The binder covered a largely hydrophobic surface on a SnoaL-like domain-containing protein from Actinoplanes. Strands bearing leucine, alanine and valine lay beside proline-containing loops and short stretches of helix, with acidic side chains nearby. The binder was an antibody Fv. All structures and effects on binding described here were computed from predicted complexes, and none was measured.

Target sequence: MAEPSGPWRLDDFESKLHEWGPTVPLPGEVYADIKRWITTRTDRPRGNAVLVDGEENVWQAPVTYLPDLDSGLQRVVCAYRIIEAEHRIVCELFAVLPTSIGAEAGP

Starting Fv: VH: QVQLVQSGAEVKKPGSSVKVSCKASGGTFNDYAISWVRQAPGQGLEWMGGIIPYNGYTNYAQKFQGRVTITADESTSTAYMELSSLRSEDTAVYYCARQDYYGYTFDSGMDVWGQGTLVTVSS VL: AIRMTQSPSSVSASVGDRVTITCRASQGFFNLLAWYQQKPGRAPKLLISTTSGRQSGVPSRFSGGGSGRGFTLTISSLQLEDFATYYCQQYLYPRLTFGQGTKVEIK

Here is the predicted structure of the unmutated complex.
């Protein structure tokens, strides 16, 4: 199925990050990485993302790894809904998840 | 065996505060998060907040933000929940419960619960 | 906060019946869902974590399922000791929520 060209409108990413961020005291470099990742959704909404079972066009993707815990074992993940008719992506949430869950289905 | 033992029942007047303790035994206190859950008579379970004793980090349900303070004392393996500005609708059984965690992720539900502490708020 | 809604509120059933309780969420939470059993005057007991992972010592007649926003607890053959109230709970850090409960009554 061909994707419409042009940038997608991003809704609620910055507000959800602002809401969630204080609950997880992440380094400033991690927040900068998250903000850079958010901009990638304007061109490639499905890039490095998987469709979430049991949800209506909700996708989840790894955002960045956490440098100051156990290296490479946890990462920031984002879940978001793609609204095709409006060429728009709505952020559902951010979370910290182990690499064994979050952005991938099981083995 | 792992146990959570809570302080005894309390009767409080409206406007006062209550502090309930939860002592852990038979396990490693710093390996688990401690949550506080209340249950009003005939009602369901309501999560109030929790603490990660290792680093002292807390999170509270929005409903209780500003009224609840959760603390932990690693040297005594004891968590505390203090609820201020008590009202009659705060009459409930207050439970502590532990939860396995890693970083900022819970690995399971709450597997060990305290016996509950009845707090009665009446004039 | 993620709202969790259980149905039914109560069910009357006979020993041997199959009982199914549903739990729906207002948004996704990466299937981090637990089920608890609570008998009158007792603390809750954890039955299931991660949607379908049965805790040690929990009888095999209890099974969990679902994904995304819709989840079930099934008791395949109800026993007398299963008379209790059942709660679902999402446990996505940092804020957790319980469903309102389902009372299973012996007919």
């Amino acid at each position: 199925m061909a994707e419409p060209s042009g940038p997608w409108r991003l809704d609620d990413f910055e507000s959800k990050l602002h809401e969630w961020g204080p609950t997880v005291p992440l380094p400033g470099e991690v927040y900068a990485d998250i903000k850079r990742w958010i901009t990638t959704r304007t061109d490639r909404p499905r890039g490095n993302a998987v469709l979430v079972d049991g949800e209506e066009n909700v996708w989840q993707a790894p955002v960045t790894y956490l440098p100051d815990l156990d290296s490479g074992l946890q990462r920031v993940v984002c879940a978001y809904r793609i609204i095709e008719a409006e060429h728009r992506i709505v952020c559902e949430l951010f979370a910290v998840l182990p690499t064994s869950i979050g952005a991938e289905a099981g083995p | 065996q792992v146990q959570l033992v809570q302080s005894g029942a309390e009767v409080k007047k409206p406007g006062s505060s209550v502090k309930v303790s939860c002592k852990a035994s038979g396990g490693t206190f710093n390996d688990y998060a401690i949550s506080w859950v209340r249950q009003a008579p005939g009602q369901g379970l309501e999560w109030m907040g929790g603490i990660i004793p290792y680093n002292g980090y807390t999170n509270y349900a929005q409903k209780f933000q500003g009224r609840v303070t959760i603390t932990a004392d690693e040297s005594t393996s004891t968590a505390y929940m203090e609820l201020s500005s008590l009202r009659s609708e705060d009459t409930a059984v207050y439970y502590c419960a532990r939860q396995d965690y890693y970083g900022y992720t819970f690995d399971s539900g709450m597997d060990v619960w305290g016996q509950g502490t009845l707090v009665t708020v009446s004039s | 906060a993620i709202r969790m809604t259980q149905s039914p509120s109560s069910v009357s059933a006979s020993v041997g019946d199959r009982v199914t309780i549903t739990c729906r969420a207002s948004q996704g939470f990466f299937n981090l869902l637990a089920w608890y059993q609570q008998k009158p005057g007792r603390a809750p007991k954890l039955l299931i974590s991660t949607t379908s992972g049965r805790q040690s010592g929990v009888p095999s007649r209890f099974s969990g399922g679902g994904s995304g926003r819709g989840f079930t607890l099934t008791i395949s053959s109800l026993q007398l000791e299963d008379f209790a109230t059942y709660y679902c709970q999402q446990y996505l850090y940092p804020r957790l929520t319980f469903g309102q409960g389902t009372k299973v009554e012996i007919k």

The prefixes H: and L: mark the binder's heavy and light chains, each numbered sequentially, and residues without a prefix belong to the target. Each round altered the parent, meaning the best design up to that point.

## Round 1

H:Thr105→Trp in CDR-H3 was paired with L:Gln27→Asn in CDR-L1. The threonine had hydrogen-bonded to Gln74 and the Val96 backbone while resting against Pro98; the glutamine had only grazed Glu92 and Leu93.

The modelled interaction became far weaker, and no reliable pose emerged. Tryptophan may have been too bulky for a site that used threonine's hydrogen bonds, although neither replacement was tested alone.

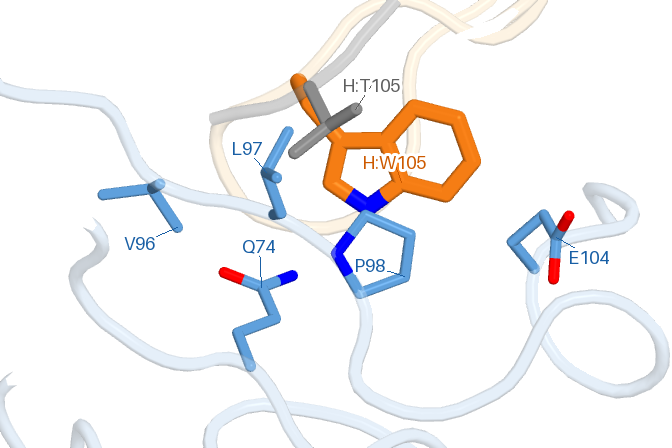
H:Thr105→Trp near Gln74, Val96 and Pro98, with the old side chain gray, the new one orange and target residues blue. The close-ups each come from a single predicted structure, whose polar contacts are dashed; the text counts only contacts that most of the models share.

## Round 2

H:Tyr104→Asn replaced a CDR-H3 ring that lay against Val24, Pro25 and Val96.

The calculation strongly disfavored it and could not place the binder with confidence. A short, polar amide was probably unable to cover this nonpolar patch.

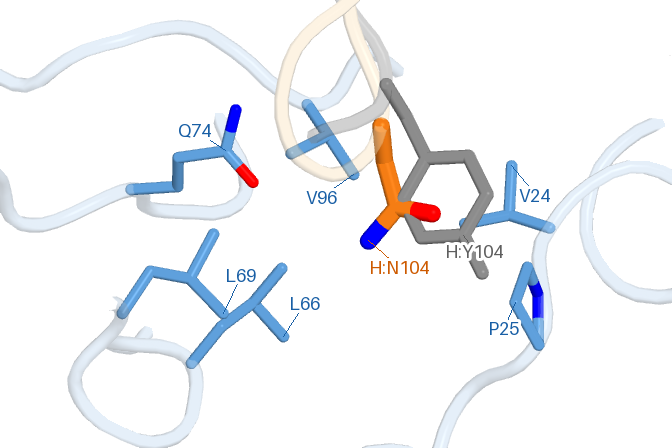
H:Tyr104→Asn beside Val24, Pro25 and Val96.

## Round 3

H:Gly103→Phe and L:Gln27→Phe introduced rings into CDR-H3 and CDR-L1. The glycine had made marginal contact with Gln74, and the glutamine with Glu92 and Leu93.

This variant was predicted to bind more weakly. Its pose was too uncertain to reveal new contacts. Crowding by either ring, or the loss of glycine's flexibility, could have been responsible.

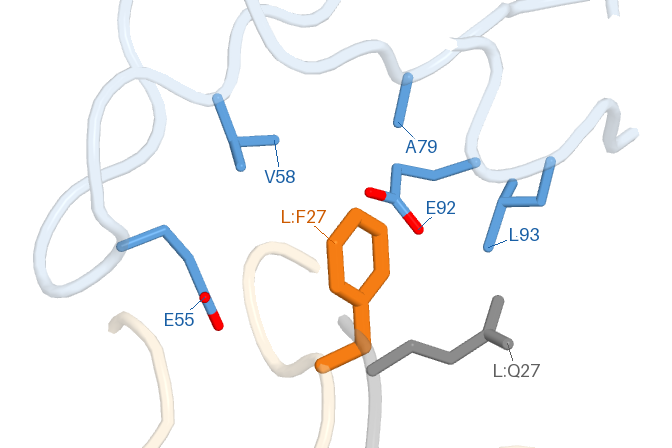
L:Gln27→Phe near Glu55, Glu92 and Leu93.

## Round 4

L:Leu92→Pro altered a CDR-L3 residue seated on the strand residues Leu93 and Ala95.

The replacement was computed to be highly unfavorable, and the binder's position became uncertain. Proline likely gave up leucine's hydrophobic reach and may also have distorted the loop.

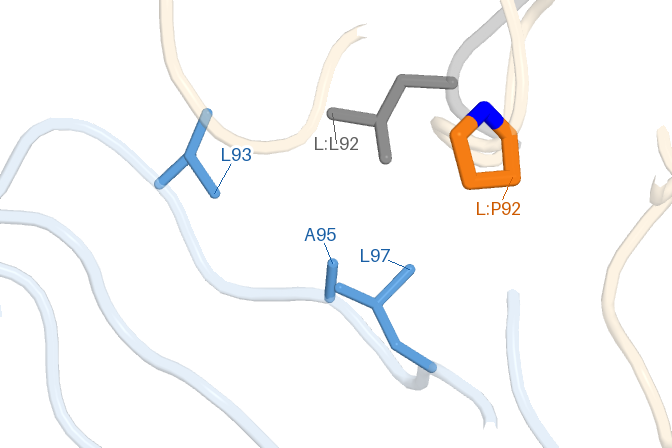
L:Leu92→Pro beside Leu93, Ala95 and Leu97.

## Round 5

L:Leu32→Met changed a CDR-L1 side chain that just reached Leu97 and Ile101.

Predicted binding was much weaker, with no dependable pose. Such light contacts did not explain so large an effect from a conservative replacement.

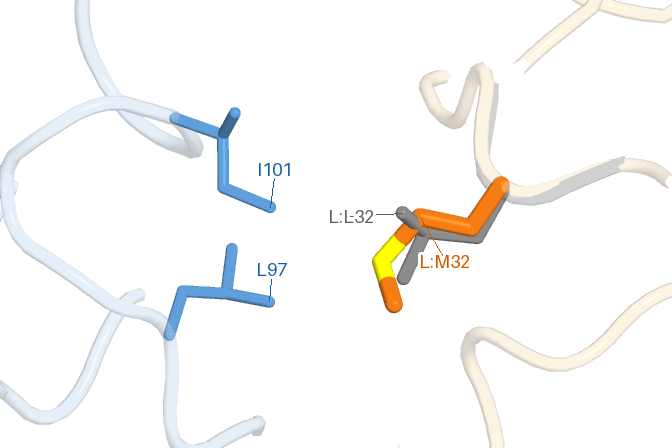
L:Leu32→Met near Leu97 and Ile101, with the variant overlaid on the parent's pose.

## Round 6

L:Phe30→Leu replaced a CDR-L1 ring in contact with Gln60, Val77, Ala79, Leu93, Leu97 and Gly102.

The modelled interaction grew stronger, and the variant succeeded the starting design as parent. Leucine touched only Leu93 and Leu97. Elsewhere, H:Tyr102 exchanged contact with Leu73 for Pro98, H:Thr105 lost its hydrogen bond to Gln74, and L:Leu92 drew away from Leu93. The contacts alone did not account for the gain; perhaps a smaller hydrophobic group let the Fv settle more easily.

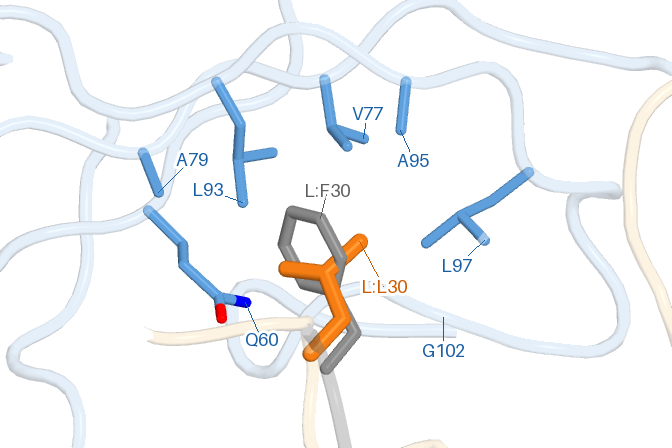
L:Phe30→Leu among Gln60, Val77, Ala79, Leu93 and Leu97.

## Round 7

H:Tyr104→Asn was applied to the new parent, in which the ring still met Val24, Pro25 and Val96.

The variant was predicted to bind far more weakly and had no trustworthy pose. The altered light chain had apparently not relieved the dependence on this tyrosine.

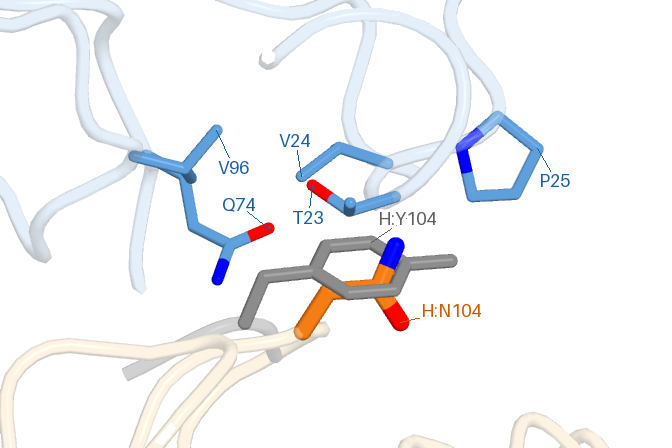
H:Tyr104→Asn near Thr23, Val24, Pro25 and Val96.

## Round 8

H:Ile52→Leu in CDR-H2 accompanied H:Tyr102→Arg in CDR-H3. The isoleucine had no persistent target contact, whereas the tyrosine lay against Gln74 and Pro98 and hydrogen-bonded to the Gly72 backbone.

The calculation favored the pair, and both were carried forward. H:Leu52 likewise made no lasting contact, and H:Arg102 used its own backbone to hydrogen-bond with Gln74. H:Tyr57 gained packing against Thr23 and Val24, and H:Tyr104 against Leu66. The benefit may have come from better seating of these tyrosines, but it could not be assigned to either replacement.

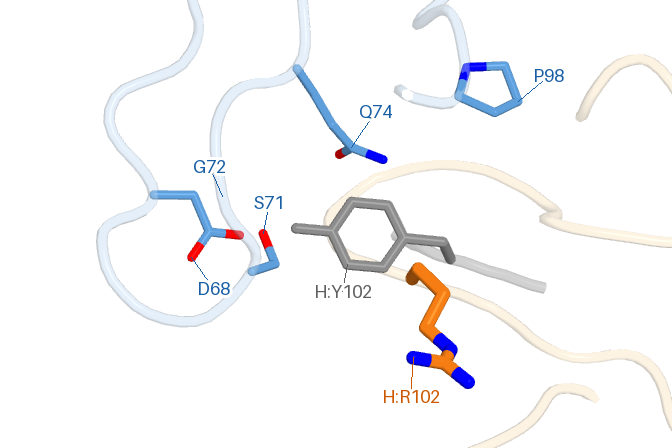
H:Tyr102→Arg near Gly72, Gln74 and Pro98.

## Round 9

H:Gly103→Arg placed a long, charged side chain where glycine had brushed Gln74.

The change was computed to be unfavorable. Arginine did form a salt bridge with Asp70, but neighboring H:Tyr104 lost its backbone hydrogen bond to Gln74 and gained a bond to the Pro67 backbone. The ion pair probably did not repay the disturbance of a loop suited to glycine.

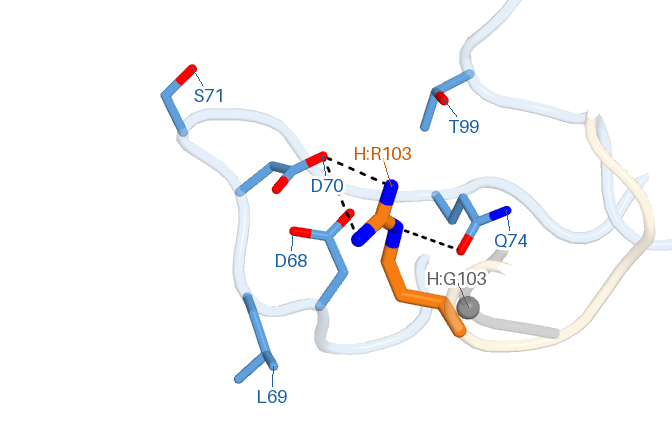
H:Gly103→Arg near Asp68, Asp70 and Gln74.

## Round 10

L:Tyr93→Val shortened a CDR-L3 residue that had contacted Thr23 and Val24 and hydrogen-bonded to the Thr23 backbone.

Predicted to bind more tightly, this variant became the parent. Valine only skimmed Phe94 and Ala95, but H:Tyr57 gained packing against Pro22 and hydrogen bonds to the backbones of Pro22 and Val24. L:Gly28 lost its backbone hydrogen bond to Glu55, and L:Leu30 its contact with Leu93. Removing the ring plausibly allowed the heavy chain to approach the segment around Thr23 more closely.

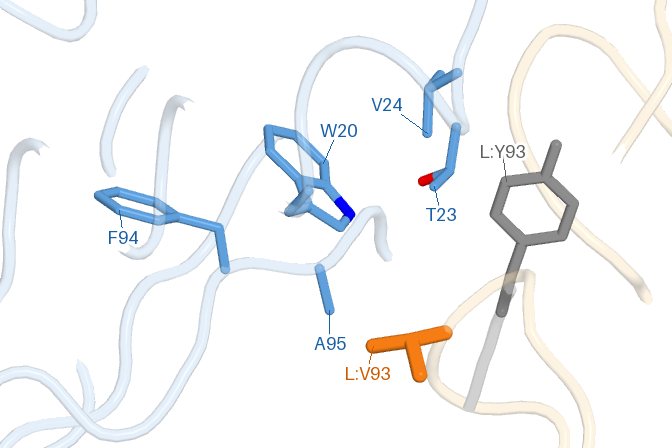
L:Tyr93→Val among Thr23, Val24, Phe94 and Ala95.

## Round 11

H:Tyr57→His was combined with H:Tyr104→Asn. The first tyrosine had run along Pro22 through Pro25, hydrogen-bonding to that backbone. The second had covered Val24 through Pro27, Leu66, Asp68 and Val96, with its backbone bonded to Gln74.

Together they were heavily disfavored by the calculation, which yielded no secure pose. Asparagine alone had been very costly in earlier parents, so the histidine's effect remained unknown.

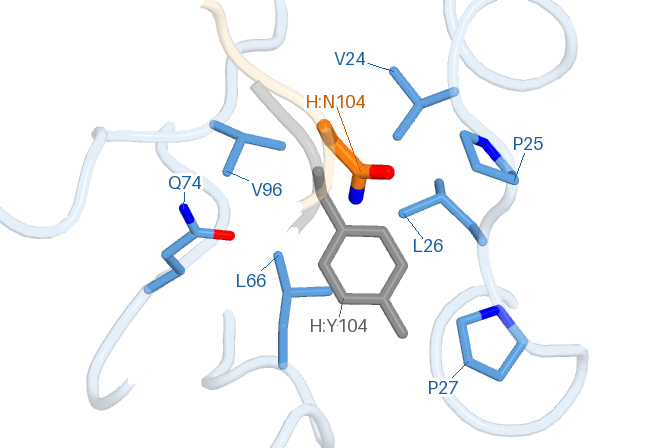
H:Tyr104→Asn near Val24, Pro25, Leu66 and Val96, with the variant overlaid on the parent's pose.

## Round 12

H:Gly103→Arg was made in the current parent, whose glycine lay at the edge of contact with Asp68, Ser71 and Gln74.

The modelled interaction weakened. This time arginine rested against Asp68 and formed a salt bridge with it. H:Tyr104 gained packing against Gln74 and a bond to the Pro67 backbone, but lost its Leu26 contact and its backbone bond to Gln74. That bond's loss with either acidic partner suggested that the cost lay in shifting the loop.

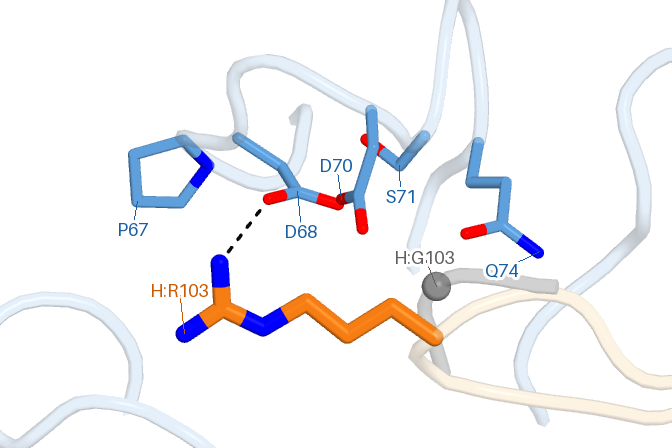
H:Gly103→Arg beside Pro67, Asp68 and Gln74.

## Round 13

H:Tyr104→Val put a small, branched side chain in place of the ring spanning Val24 through Pro27, Leu66, Asp68 and Val96.

The result was computed to be very unfavorable. Valine kept the backbone hydrogen bond to Gln74 but packed against only Pro25 and Val96, while H:Arg102 gained contact with Ser71. Together with the asparagine results, this implied that the site needed a large side chain and that hydrophobicity alone was insufficient.

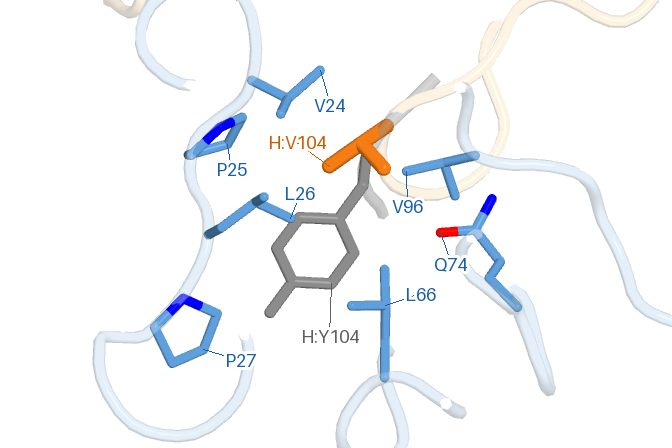
H:Tyr104→Val among Pro25, Leu26, Pro27, Leu66 and Val96.

## Round 14

L:Phe29→Val removed a CDR-L1 ring lying against Val52, Ala79 and Leu93.

Predicted binding was essentially unchanged, and the parent was retained. Valine found no stable partner, while L:Leu30 gained contact with Gln60. Either the ring contributed little or its neighbor compensated.

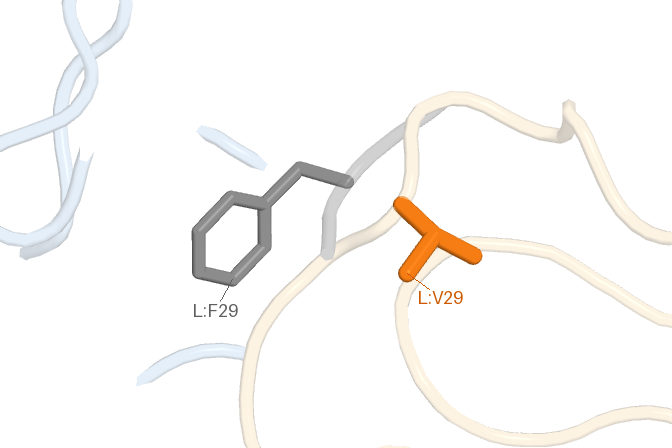
L:Phe29→Val, with the parent overlaid on the variant's pose and no target residue near enough to draw.

## Round 15

H:Tyr54→Phe in CDR-H2 came with H:Tyr104→Asn. H:Tyr54 had no consistent target contact, while H:Tyr104 linked Val24 through Pro27 with Leu66, Asp68 and Val96.

A far weaker modelled interaction followed, without a convincing pose. Loss of the H:Tyr104 ring was probably enough to explain it, leaving the phenylalanine's role unresolved.

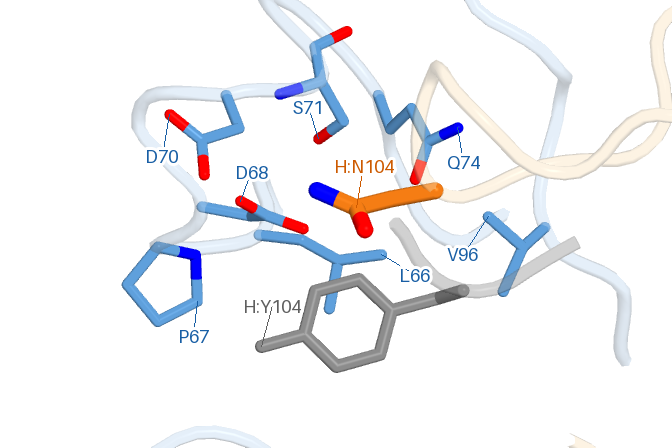
H:Tyr104→Asn near Leu66, Asp68, Gln74 and Val96, with the variant overlaid on the parent's pose.

## Round 16

L:Leu92→Phe and L:Val93→Lys changed adjacent CDR-L3 residues. The leucine had rested on Leu93 and Ala95, and the valine had lightly touched Phe94 and Ala95.

The calculation strongly disfavored the combination. Phenylalanine retained only the Leu93 contact, and lysine scarcely reached that same residue. A poorly fitting ring or a charge beside a nonpolar strand could each have contributed.

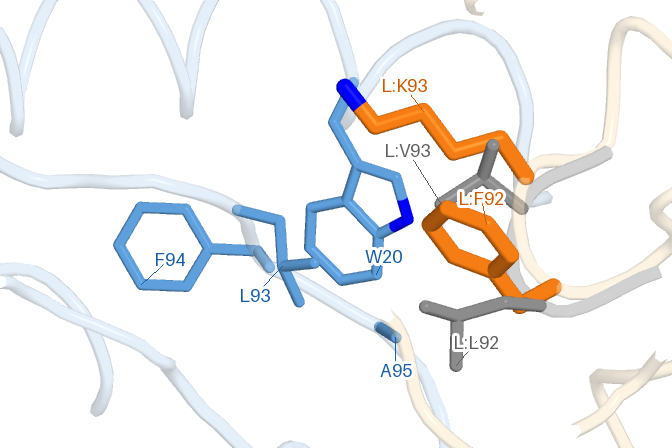
L:Leu92→Phe and L:Val93→Lys near Trp20, Leu93, Phe94 and Ala95.

## The resulting design

The best design was the one from round 10, carrying H:Ile52→Leu, H:Tyr102→Arg, L:Phe30→Leu and L:Tyr93→Val. It was predicted to bind far more tightly than the starting Fv, with moderate confidence in the modelled interface.

Final Fv: VH: QVQLVQSGAEVKKPGSSVKVSCKASGGTFNDYAISWVRQAPGQGLEWMGGILPYNGYTNYAQKFQGRVTITADESTSTAYMELSSLRSEDTAVYYCARQDYRGYTFDSGMDVWGQGTLVTVSS VL: AIRMTQSPSSVSASVGDRVTITCRASQGFLNLLAWYQQKPGRAPKLLISTTSGRQSGVPSRFSGGGSGRGFTLTISSLQLEDFATYYCQQYLVPRLTFGQGTKVEIK

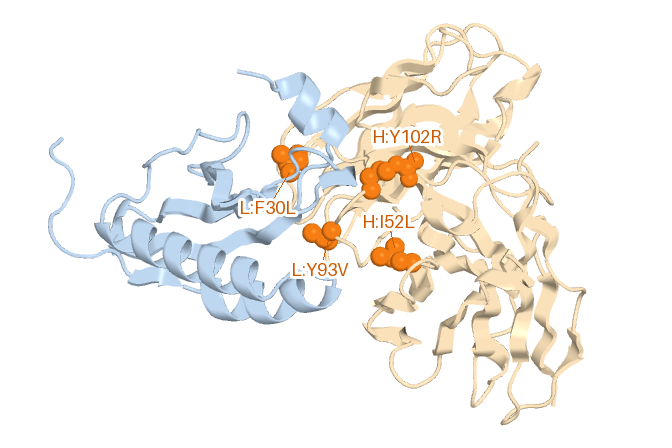
The final complex, with the target pale blue, the binder pale orange and side chains differing from the start as orange spheres.

## What the predictions favored

Above all, the predictions favored a large aromatic side chain at H:Tyr104, bridging the loop around Pro25 to Leu66 and Val96. They preferred glycine just before it, and the small, polar H:Thr105 after it bonded to the Val96 backbone. H:Tyr57 supplied packing and hydrogen bonds along Pro22 through Pro25, although neither it nor H:Thr105 was replaced in isolation.

On the light chain, leucine was preferred where L:Leu30, L:Leu32 and L:Leu92 met the nonpolar residues from Leu93 to Ile101. The smaller L:Leu30 and L:Val93 were favored over the original rings, whereas the ring of L:Phe29 appeared dispensable. H:Leu52 and H:Arg102 were supported only as a pair.

The calculations argued against shrinking H:Tyr104, exchanging L:Leu92 for proline or L:Leu32 for methionine, and putting phenylalanine and lysine together into CDR-L3. They also discouraged bulk at H:Gly103, even when it added a salt bridge. On this surface, a replacement's own contacts were an incomplete guide, and its effect on the seating of neighboring loops often seemed to matter as much.